A phenylalanine on a strand, flanked by a histidine and an isoleucine and close to a helix, marked the middle of this site. The target was an OB-fold nucleic acid binding domain-containing protein from Paraburkholderia, possibly just one domain of it, and the binder was an antibody Fv.

Target sequence: MIVLSSDEVVLRLEHIAREEGRHTFISGRLRVDAEYVGDMGQVYFRVNGVGALRNAVIRAIDEARLNQTMMV

Starting design: VH: EVQLLESGGGLVQPGGSLRLSCAASGFTFSNYAMNWVRQAPGKGLEWVSSIDDLLGNIYYADSLKGRFTISRDNSKNTLYLQMNSLRAEDTAVYYCARGNHFELEIWGQGTLVTVSS VL: QSVLTQPPSASGTPGQRVTISCTGTSSNIGAYNDVSWYQQLPGTAPKLLIYGNNRRPSGVPNRFSGSKSGTSASLAISGLRSEDFADYYCGTWDFSRIAVVFGGGTRLEIK

This is the structural model for those sequences.
Amino acid sequence: MIVLSSDEVVLRLEHIAREEGRHTFISGRLRVDAEYVGDMGQVYFRVNGVGALRNAVIRAIDEARLNQTMMV
Amino acid sequence: EVQLLESGGGLVQPGGSLRLSCAASGFTFSNYAMNWVRQAPGKGLEWVSSIDDLLGNIYYADSLKGRFTISRDNSKNTLYLQMNSLRAEDTAVYYCARGNHFELEIWGQGTLVTVSS
Amino acid sequence: QSVLTQPPSASGTPGQRVTISCTGTSSNIGAYNDVSWYQQLPGTAPKLLIYGNNRRPSGVPNRFSGSKSGTSASLAISGLRSEDFADYYCGTWDFSRIAVVFGGGTRLEIK
Repeated sequence: MIVLSSDEVVLRLEHIAREEGRHTFISGRLRVDAEYVGDMGQVYFRVNGVGALRNAVIRAIDEARLNQTMMV
Repeated sequence: EVQLLESGGGLVQPGGSLRLSCAASGFTFSNYAMNWVRQAPGKGLEWVSSIDDLLGNIYYADSLKGRFTISRDNSKNTLYLQMNSLRAEDTAVYYCARGNHFELEIWGQGTLVTVSS
Repeated sequence: QSVLTQPPSASGTPGQRVTISCTGTSSNIGAYNDVSWYQQLPGTAPKLLIYGNNRRPSGVPNRFSGSKSGTSASLAISGLRSEDFADYYCGTWDFSRIAVVFGGGTRLEIK
């Protein structure tokens, strides 16, 4: 499997949520939910239950990846 | 239609090895986390392993002690479980499951692994 | 022993309502986390019954409902029917164990 950058992860989360209605990513203690809301025609993200914009999601994934590395 | 079909189960002696396969069809395999769950005869469900779709993170139940290896080949729409150093307590039906991470949406019919001398 | 605690059995009569509990901890059900429920009919593979704590997949009747509060979850089945005879499992992620955890299962008898 090719290792995705954090922004590629968010892009795929958005794509899958648009197609399937929702998608969830969990890494360590990080949970990201993406959900397509038909009323707005948009994908909304939550980071550990708190609404987040795309760039904040990218940073949360970056932080989780760094914490995973430091814990090992 | 969405289908998961496990194969590779059978009778094996303790200490032996076995490789399970799960063929997926009817969906974009690379978009989903994939899971193995087992059920010993007359017992409940026991999670074995997961591999996610986005970063390829791999998780194992602690009870396996590094004896099992999960992998996926997205070009073949196939999930694998390599089982080594098999013990009698590994006797179970092994299910392949497609997940929205850990919500196991679609299950295969299972393949029986019997570890007995 | 299962990480999530369910009663080993439950029973009801046709048309009644039954609830099945699932008790966990702050690292699993009590975290920001979703509980799923699975139905396993005799001799068959499990199937997803409830996801996202309280959502039903397509094809699951609305007489099945789920809820979560604190460190516990509950499955409610109203209008019980003989075909509801099955084993029911709760499942979720545990952030401390870094593992999927299931309840021990509840066998529902229809009397």

Every structure and every statement about binding here comes from computation, with no experimental measurement behind it. Numbering runs sequentially along each chain. Binder residues carry VH or VL, and all others belong to the target.

In the starting model, CDR-H2 lay against that phenylalanine, Phe25, and the helix bearing Val9 and Leu13. CDR-H3 followed the strand from Arg22 to Ile26, CDR-H1 reached Ile16 and Glu20, and VL covered the polar stretch from Arg29 to Glu35.

## VH D53H

This substitution was predicted to be neutral, and the starting design remained the running best. VH Asp53, in CDR-H2, had hydrogen-bonded to His23. Histidine kept that bond and added some packing on the same residue, suggesting that a polar partner sufficed here and a negative charge was optional.

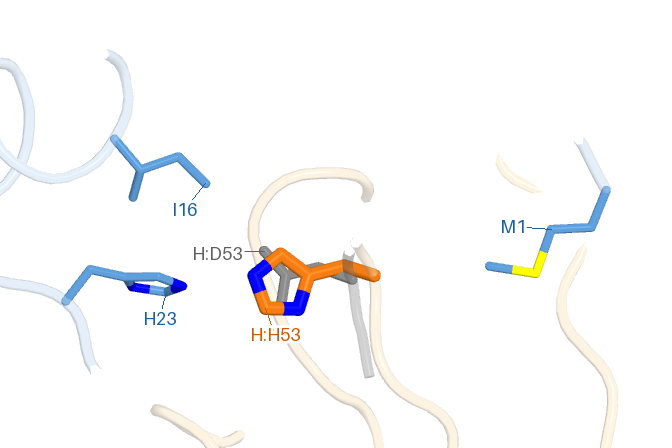
VH D53H near Ile16 and His23, with the old side chain in gray, the new one in orange and target residues in blue. Only one of the repeated predictions is pictured each time, with dashes for its possible hydrogen bonds; the description keeps to bonds found in a majority of the models.

## VL R55K

The lysine variant scored level with the running best and was not kept. In CDR-L2, VL Arg55 had formed a salt bridge with Glu35 while sitting near the like charge of Arg22. Lysine made no lasting contact, so losing an attraction and a repulsion together may have evened out.

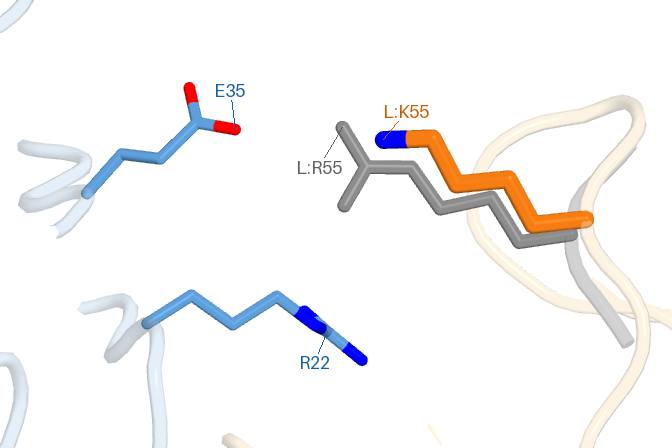
VL R55K with Arg22 and Glu35.

## VL W93D

Aspartate at this CDR-L3 position was predicted to be neutral, leaving the running best unchanged. VL Trp93 had packed on Ile26, whereas the much smaller carboxylate paired with Arg31. The new salt bridge apparently made up for the lost hydrophobic contact.

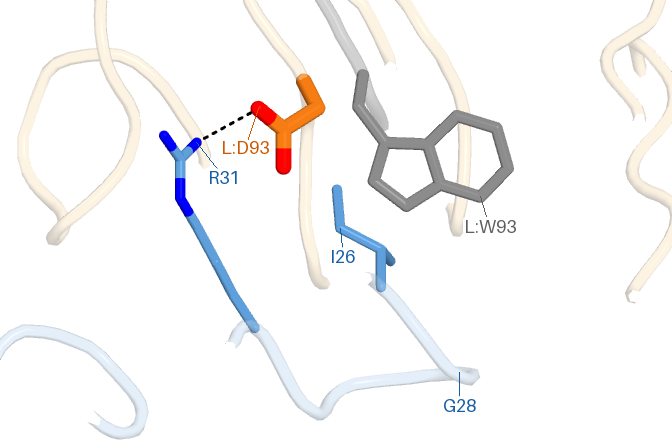
VL W93D alongside Ile26, Gly28 and Arg31.

## VH F102L

This variant scored below the running best. Leucine still packed on Ile26, as VH Phe102 had from CDR-H3, but VL Tyr51 lost its contact with Arg22 and a few new contacts appeared in the other VH loops. The broad aromatic ring may have filled this space better than a branched chain could.

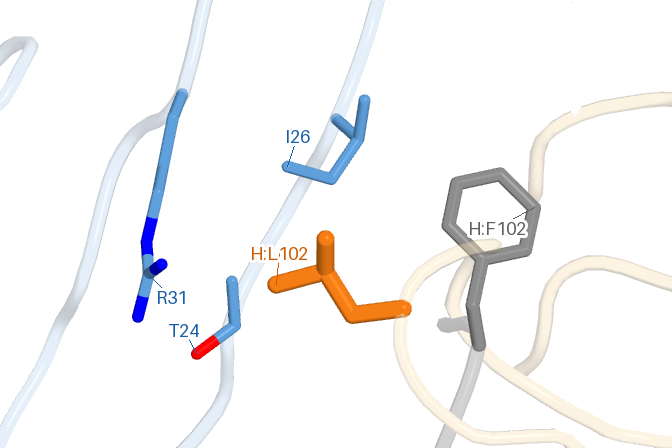
VH F102L with Thr24, Ile26 and Arg31.

## VH D52I + VH N100H + VL Y32Q

Together these were predicted to be strongly deleterious. VH Asp52 had only grazed Phe25 and Ile26, but VH Asn100 had packed on His23 and bonded to the Thr24 backbone. VL Tyr32, in CDR-L1, had bonded to Asp33 and lain against Arg31, Asn48 and Gly49. The variant could not be placed reliably on the target, so neither its contacts nor the substitution responsible could be identified.

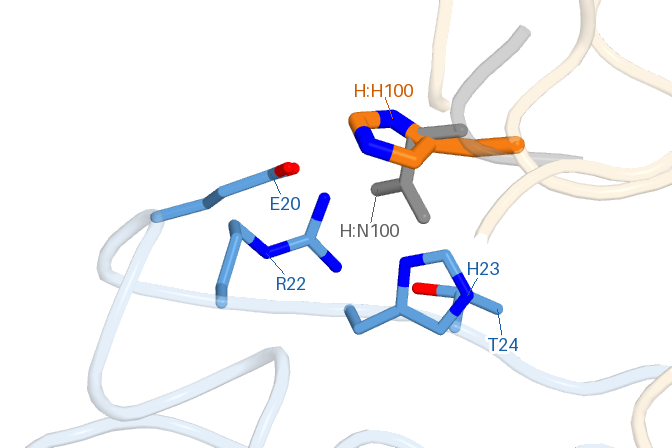
VH N100H in the region of Glu20, Arg22, His23 and Thr24.

## VH F102V

With valine here, the design was expected to be a weaker binder than the running best. The contact with Ile26 survived, while VH Leu55 came away from Val9. Leucine and valine had both reached Ile26 and both fallen short, which suggested that the size or flatness of phenylalanine mattered beyond simple hydrophobicity.

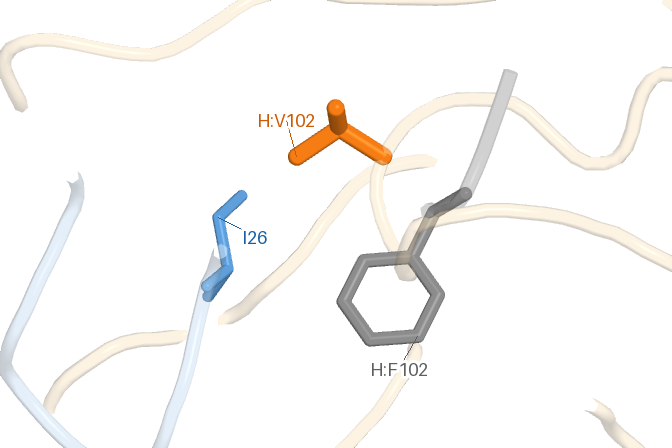
VH F102V beside Ile26.

## VH Y32F + VH D52Y + VL Y32D

The combination scored far below the running best. VH Phe32, in CDR-H1, still packed on Glu20 but lacked the hydroxyl that had bonded to it. VH Tyr52 gained a bond to His23 and packing on Phe25, while VL Asp32 held none of its tyrosine's contacts. Stripping that ring from Arg31, Asn48 and Gly49 was a plausible cost, though it was not tested alone.

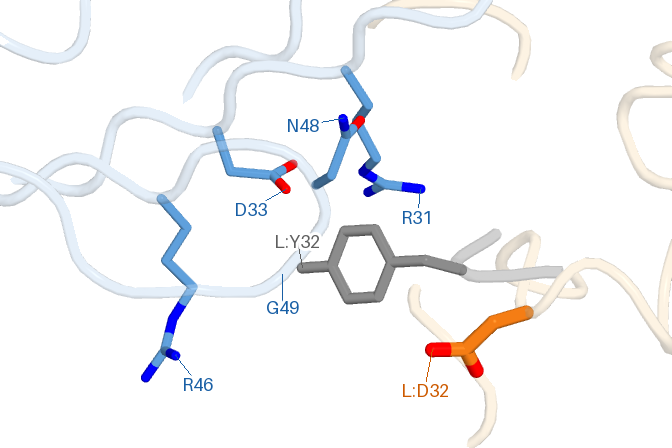
VL Y32D with Arg31, Asp33, Arg46, Asn48 and Gly49.

## VL I98G

Removing this CDR-L3 side chain was predicted to be neutral, and the change was not retained. VL Ile98 had only brushed Gly28, and glycine made no persistent contact, although VH Phe102 picked up Arg31. There seemed to be little to lose at this edge.

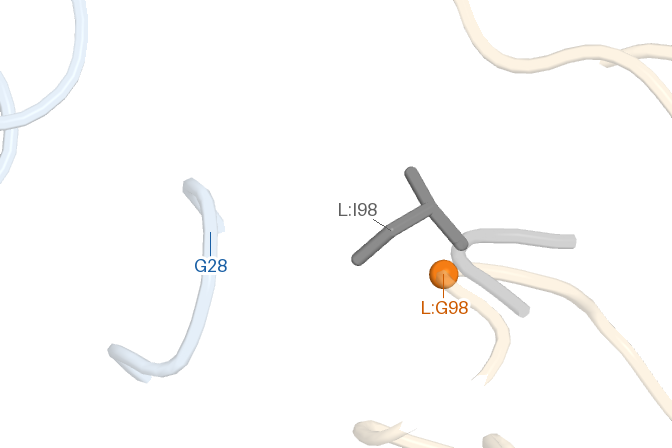
VL I98G next to Gly28.

## VH L55I + VL D34E + VL Y51S

This variant was expected to bind more weakly than the running best. VH Ile55 kept Phe25 and Arg65 but lost the leucine's contact with Val9. VL Glu34 retained the aspartate's salt bridge to Arg31 and added one to Arg22, at the price of approaching the negative Asp33. In the framework, VL Ser51 gave up the tyrosine's packing on Arg22. The extra salt bridge apparently did not cover these combined costs.

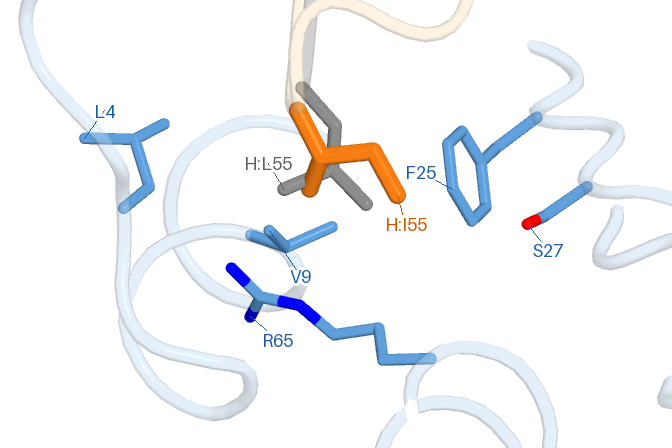
VH L55I among Leu4, Val9, Phe25, Ser27 and Arg65.

## VH L54I

The isoleucine variant scored above the running best and took its place. Like leucine, it packed on Val9, Arg12, Leu13 and Phe25, so its own contacts did not explain the gain. Nearby, VH Asn31 acquired hydrogen bonds to Glu19 and Glu20, VH Leu55 traded Arg65 for Leu4, and VH Asn57 lost its bond to Ser27. The different branching may have reseated the loops against the helix.

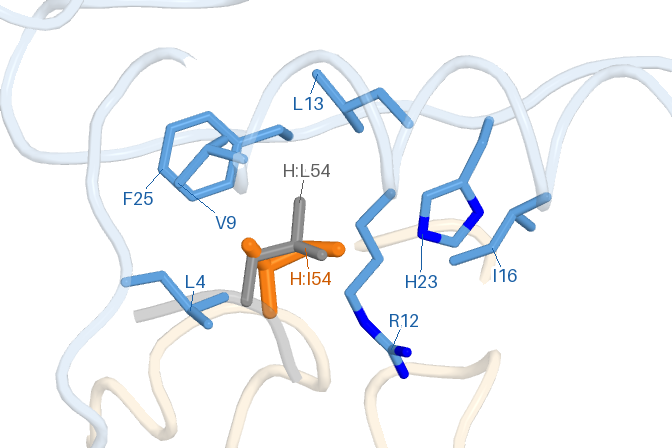
VH L54I with Val9, Arg12, Leu13, Ile16, His23 and Phe25.

## VH F102T + VL W93F + VL F95Y

These three were predicted to be deleterious relative to the new running best. VH Thr102 exchanged packing on Ile26 for a hydrogen bond to Arg31. VL Phe93 was as marginal as the tryptophan had become in this background, and VL Tyr95 packed on Arg29 just as phenylalanine had. Given the leucine and valine results, losing VH Phe102 was the likeliest cause.

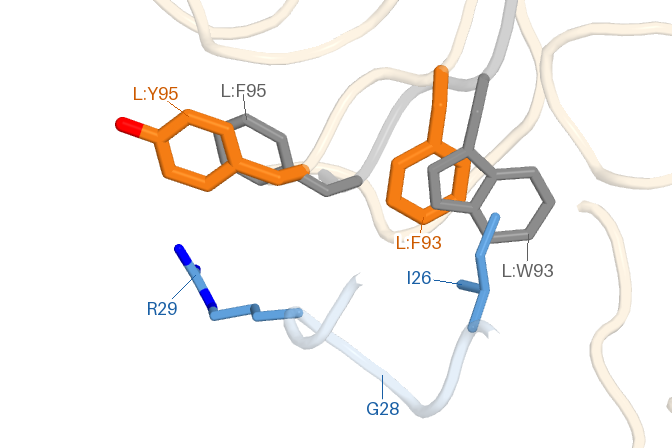
VL F95Y + VL W93F near Ile26, Gly28 and Arg29.

## VH I54L + VH N57Y + VL F95Y

This set was predicted to be beneficial and became the running best. The restored VH Leu54 touched the same residues as isoleucine. VH Asn57 had hardly reached Ile26 and Ser27, whereas tyrosine extended the CDR-H2 packing across Phe25 and Gln68. VL Tyr95 stayed on Arg29 and now hydrogen-bonded to it, and VL Trp93 gained a bond to the Gly28 backbone. The added aromatic surface at VH 57 offered an attractive explanation, but no variant separated it from the other changes.

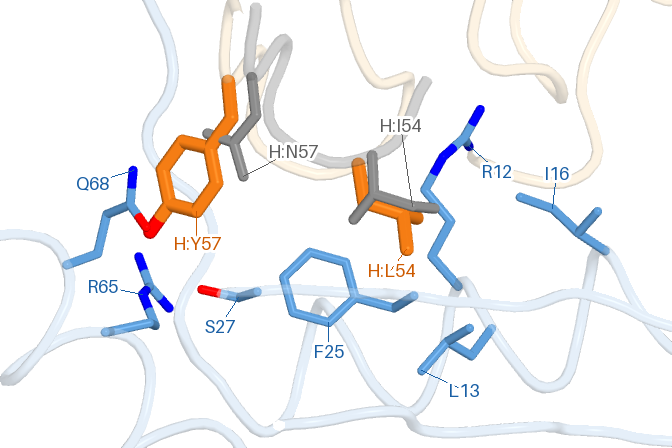
VH I54L + VH N57Y with Leu13, Ile16, Phe25, Ser27, Arg65 and Gln68.

## VH Y59N

Asparagine at this CDR-H2 position scored below the running best. VH Tyr59 had made only glancing contact with Ile26, Ser27 and Gln68, and its replacement held none. CDR-H3 also loosened, with VH Asn100 losing its packing on Thr24 and VH His101 losing Phe25 and the Ile26 backbone. The tyrosine may therefore have helped position the loops on the strand.

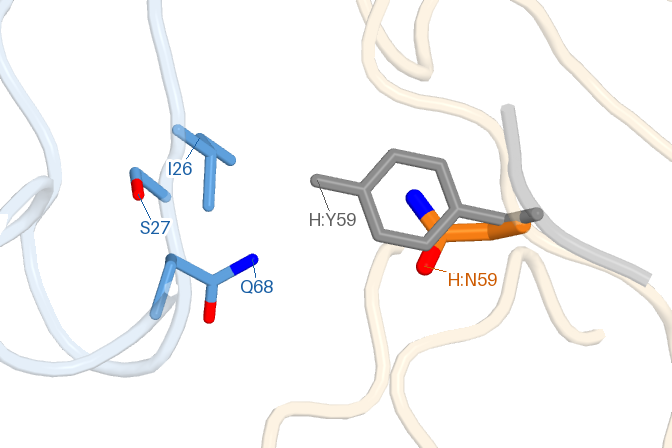
VH Y59N near Ile26, Ser27 and Gln68.

## VH D53A + VH N100K + VH E103Y

A much weaker binder was expected from this combination. VH Ala53 dropped the bond to His23. VH Lys100 still packed on His23 and found a salt bridge with Glu20, but surrendered the asparagine's bonds to the backbone and side chain of Thr24. VH Tyr103 lost the salt bridge to Arg22, and the one VH Glu105 had been making there went too. One new ion pair seemed poor compensation for this polar network, although the individual losses could not be weighed.

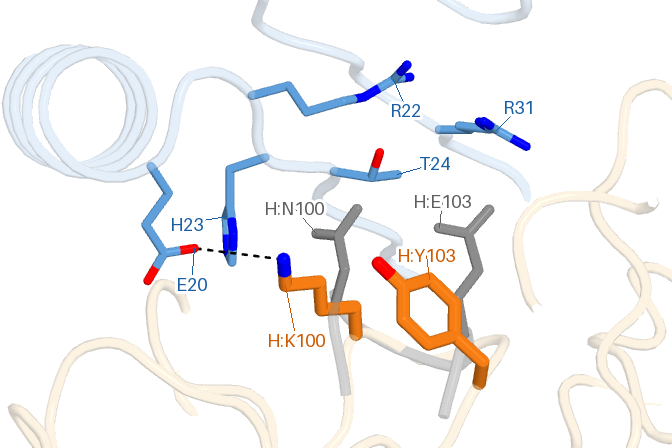
VH N100K + VH E103Y with Glu20, Arg22, His23, Thr24 and Arg31.

## VL Y51L

On its own, this framework substitution was predicted to be deleterious. VL Tyr51 had packed on Arg22, which leucine scarcely reached, and the salt bridge from VH Glu105 to that arginine disappeared. An aromatic face suits a guanidinium group and may have held it in place for the carboxylate. Serine had lost the same packing earlier.

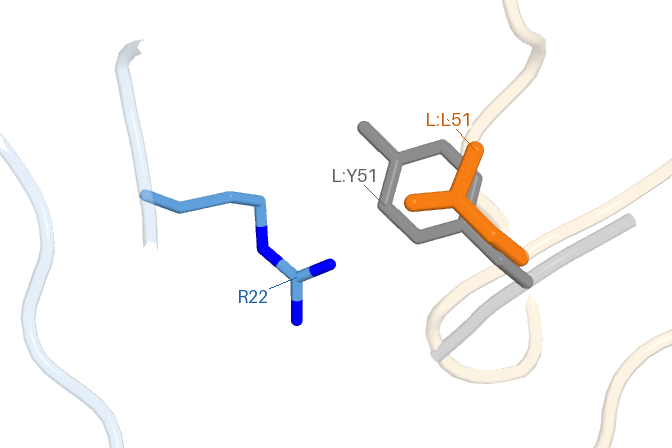
VL Y51L beside Arg22.

## VH D52E + VH L54I + VH Y57P

This CDR-H2 variant fell far below the running best in score. VH Glu52 lost the aspartate's faint contact with Phe25, VH Pro57 abandoned Phe25 and Gln68, and VH Ile54 touched only Arg12, no longer reaching Val9, Leu13 or Phe25. Because isoleucine had been favorable alone in the starting design, proline or glutamate more probably disturbed the loop.

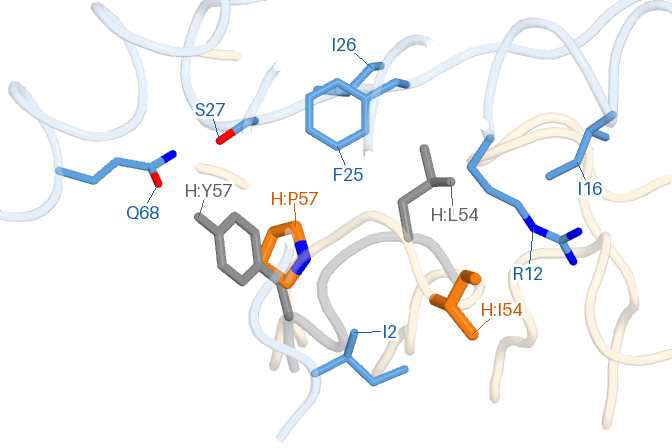
VH L54I + VH Y57P with Arg12, Ile16, Phe25, Ile26, Ser27 and Gln68.

## VH F102W + VL D34N + VL Y95W

The predicted effect of this trio was strongly deleterious. VH Trp102 kept Ile26 and added Arg31, but the uncharged VL Asn34 lost the salt bridge to Arg31. VL Trp95 packed on Arg29 without the tyrosine's hydrogen bond, and VL Trp93 lost its bond to Gly28. The missing polar contacts, crowding by the larger rings, or both could have been responsible.

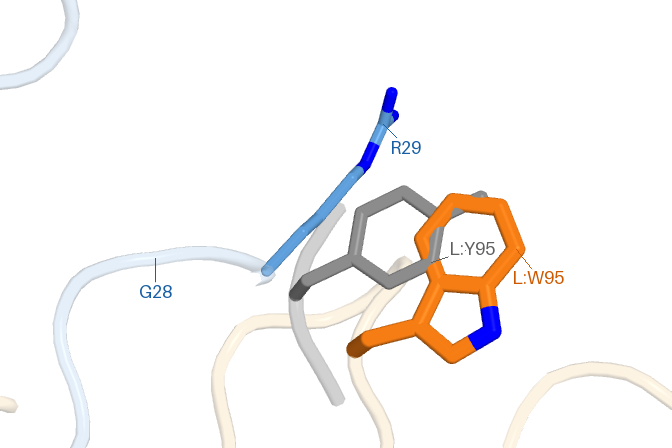
VL Y95W with Gly28 and Arg29.

## VH H101A

The alanine variant was expected to be a stronger binder and became the running best. VH His101, in CDR-H3, had bonded to the backbone of Thr24 and Ile26 and packed on both, as well as on Phe25. Alanine kept only the packing on Thr24 and Ile26. Elsewhere, VH Tyr59 bonded to the Gly28 backbone, and VL Tyr32 bonded to the Arg29 backbone and packed on Arg31. The smaller residue may have let the Fv settle more comfortably, though these contacts had also appeared in lower-scoring variants and could not explain the gain by themselves.

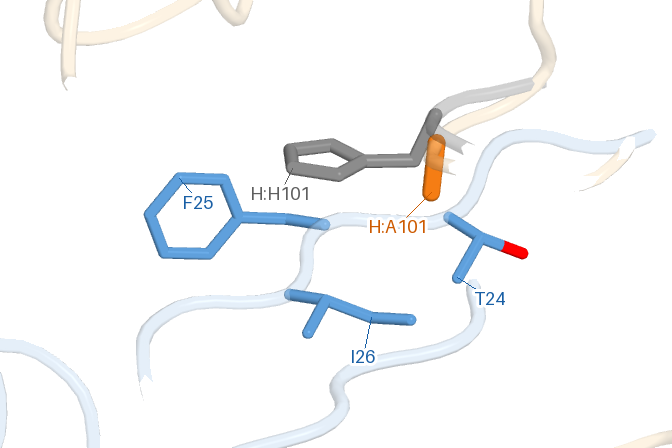
VH H101A against Thr24, Phe25 and Ile26.

## What the target wants

The best design overall carried VH N57Y + VH H101A + VL F95Y. It scored far above the start, with a confidently modelled interface.

Final design: VH: EVQLLESGGGLVQPGGSLRLSCAASGFTFSNYAMNWVRQAPGKGLEWVSSIDDLLGYIYYADSLKGRFTISRDNSKNTLYLQMNSLRAEDTAVYYCARGNAFELEIWGQGTLVTVSS VL: QSVLTQPPSASGTPGQRVTISCTGTSSNIGAYNDVSWYQQLPGTAPKLLIYGNNRRPSGVPNRFSGSKSGTSASLAISGLRSEDFADYYCGTWDYSRIAVVFGGGTRLEIK

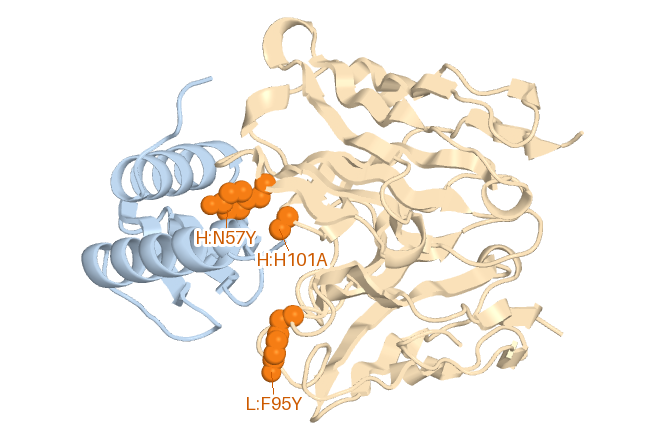
The whole final complex, with the target in pale blue, the binder in pale orange and the side chains that differ from the start as orange spheres.

The predictions favored a hydrophobic CDR-H2 over Phe25 and the neighboring helix: leucine or isoleucine at VH 54, leucine at VH 55, and tyrosines at VH 57 and VH 59 reaching toward Gln68. Along the strand, they favored a small residue at VH 101 and phenylalanine at VH 102 against Ile26, with VH Asn100 bonding to Thr24 and a polar partner for His23 at VH 53.

Around that core, the best model met the target's arginines with aromatic rings and carboxylates. Arg22 had VL Tyr51, VH Glu103 and VH Glu105, Arg31 had VL Tyr32 and VL Asp34, and Arg29 had VL Tyr95. Among these, only the preference at VL 51 was isolated by a single substitution. VL 55, VL 93 and VL 98 each tolerated the one change tried alone.

The clearest things to avoid were smaller replacements for the rings of VH Phe102, VH Tyr59 and VL Tyr51. Changes at VH 52, VH 100 and VL 32, and proline at VH 57, appeared only in combinations that scored far lower, so they warrant caution without individual blame. The predictions did not reliably reward new salt bridges gained at the expense of existing packing or hydrogen bonds.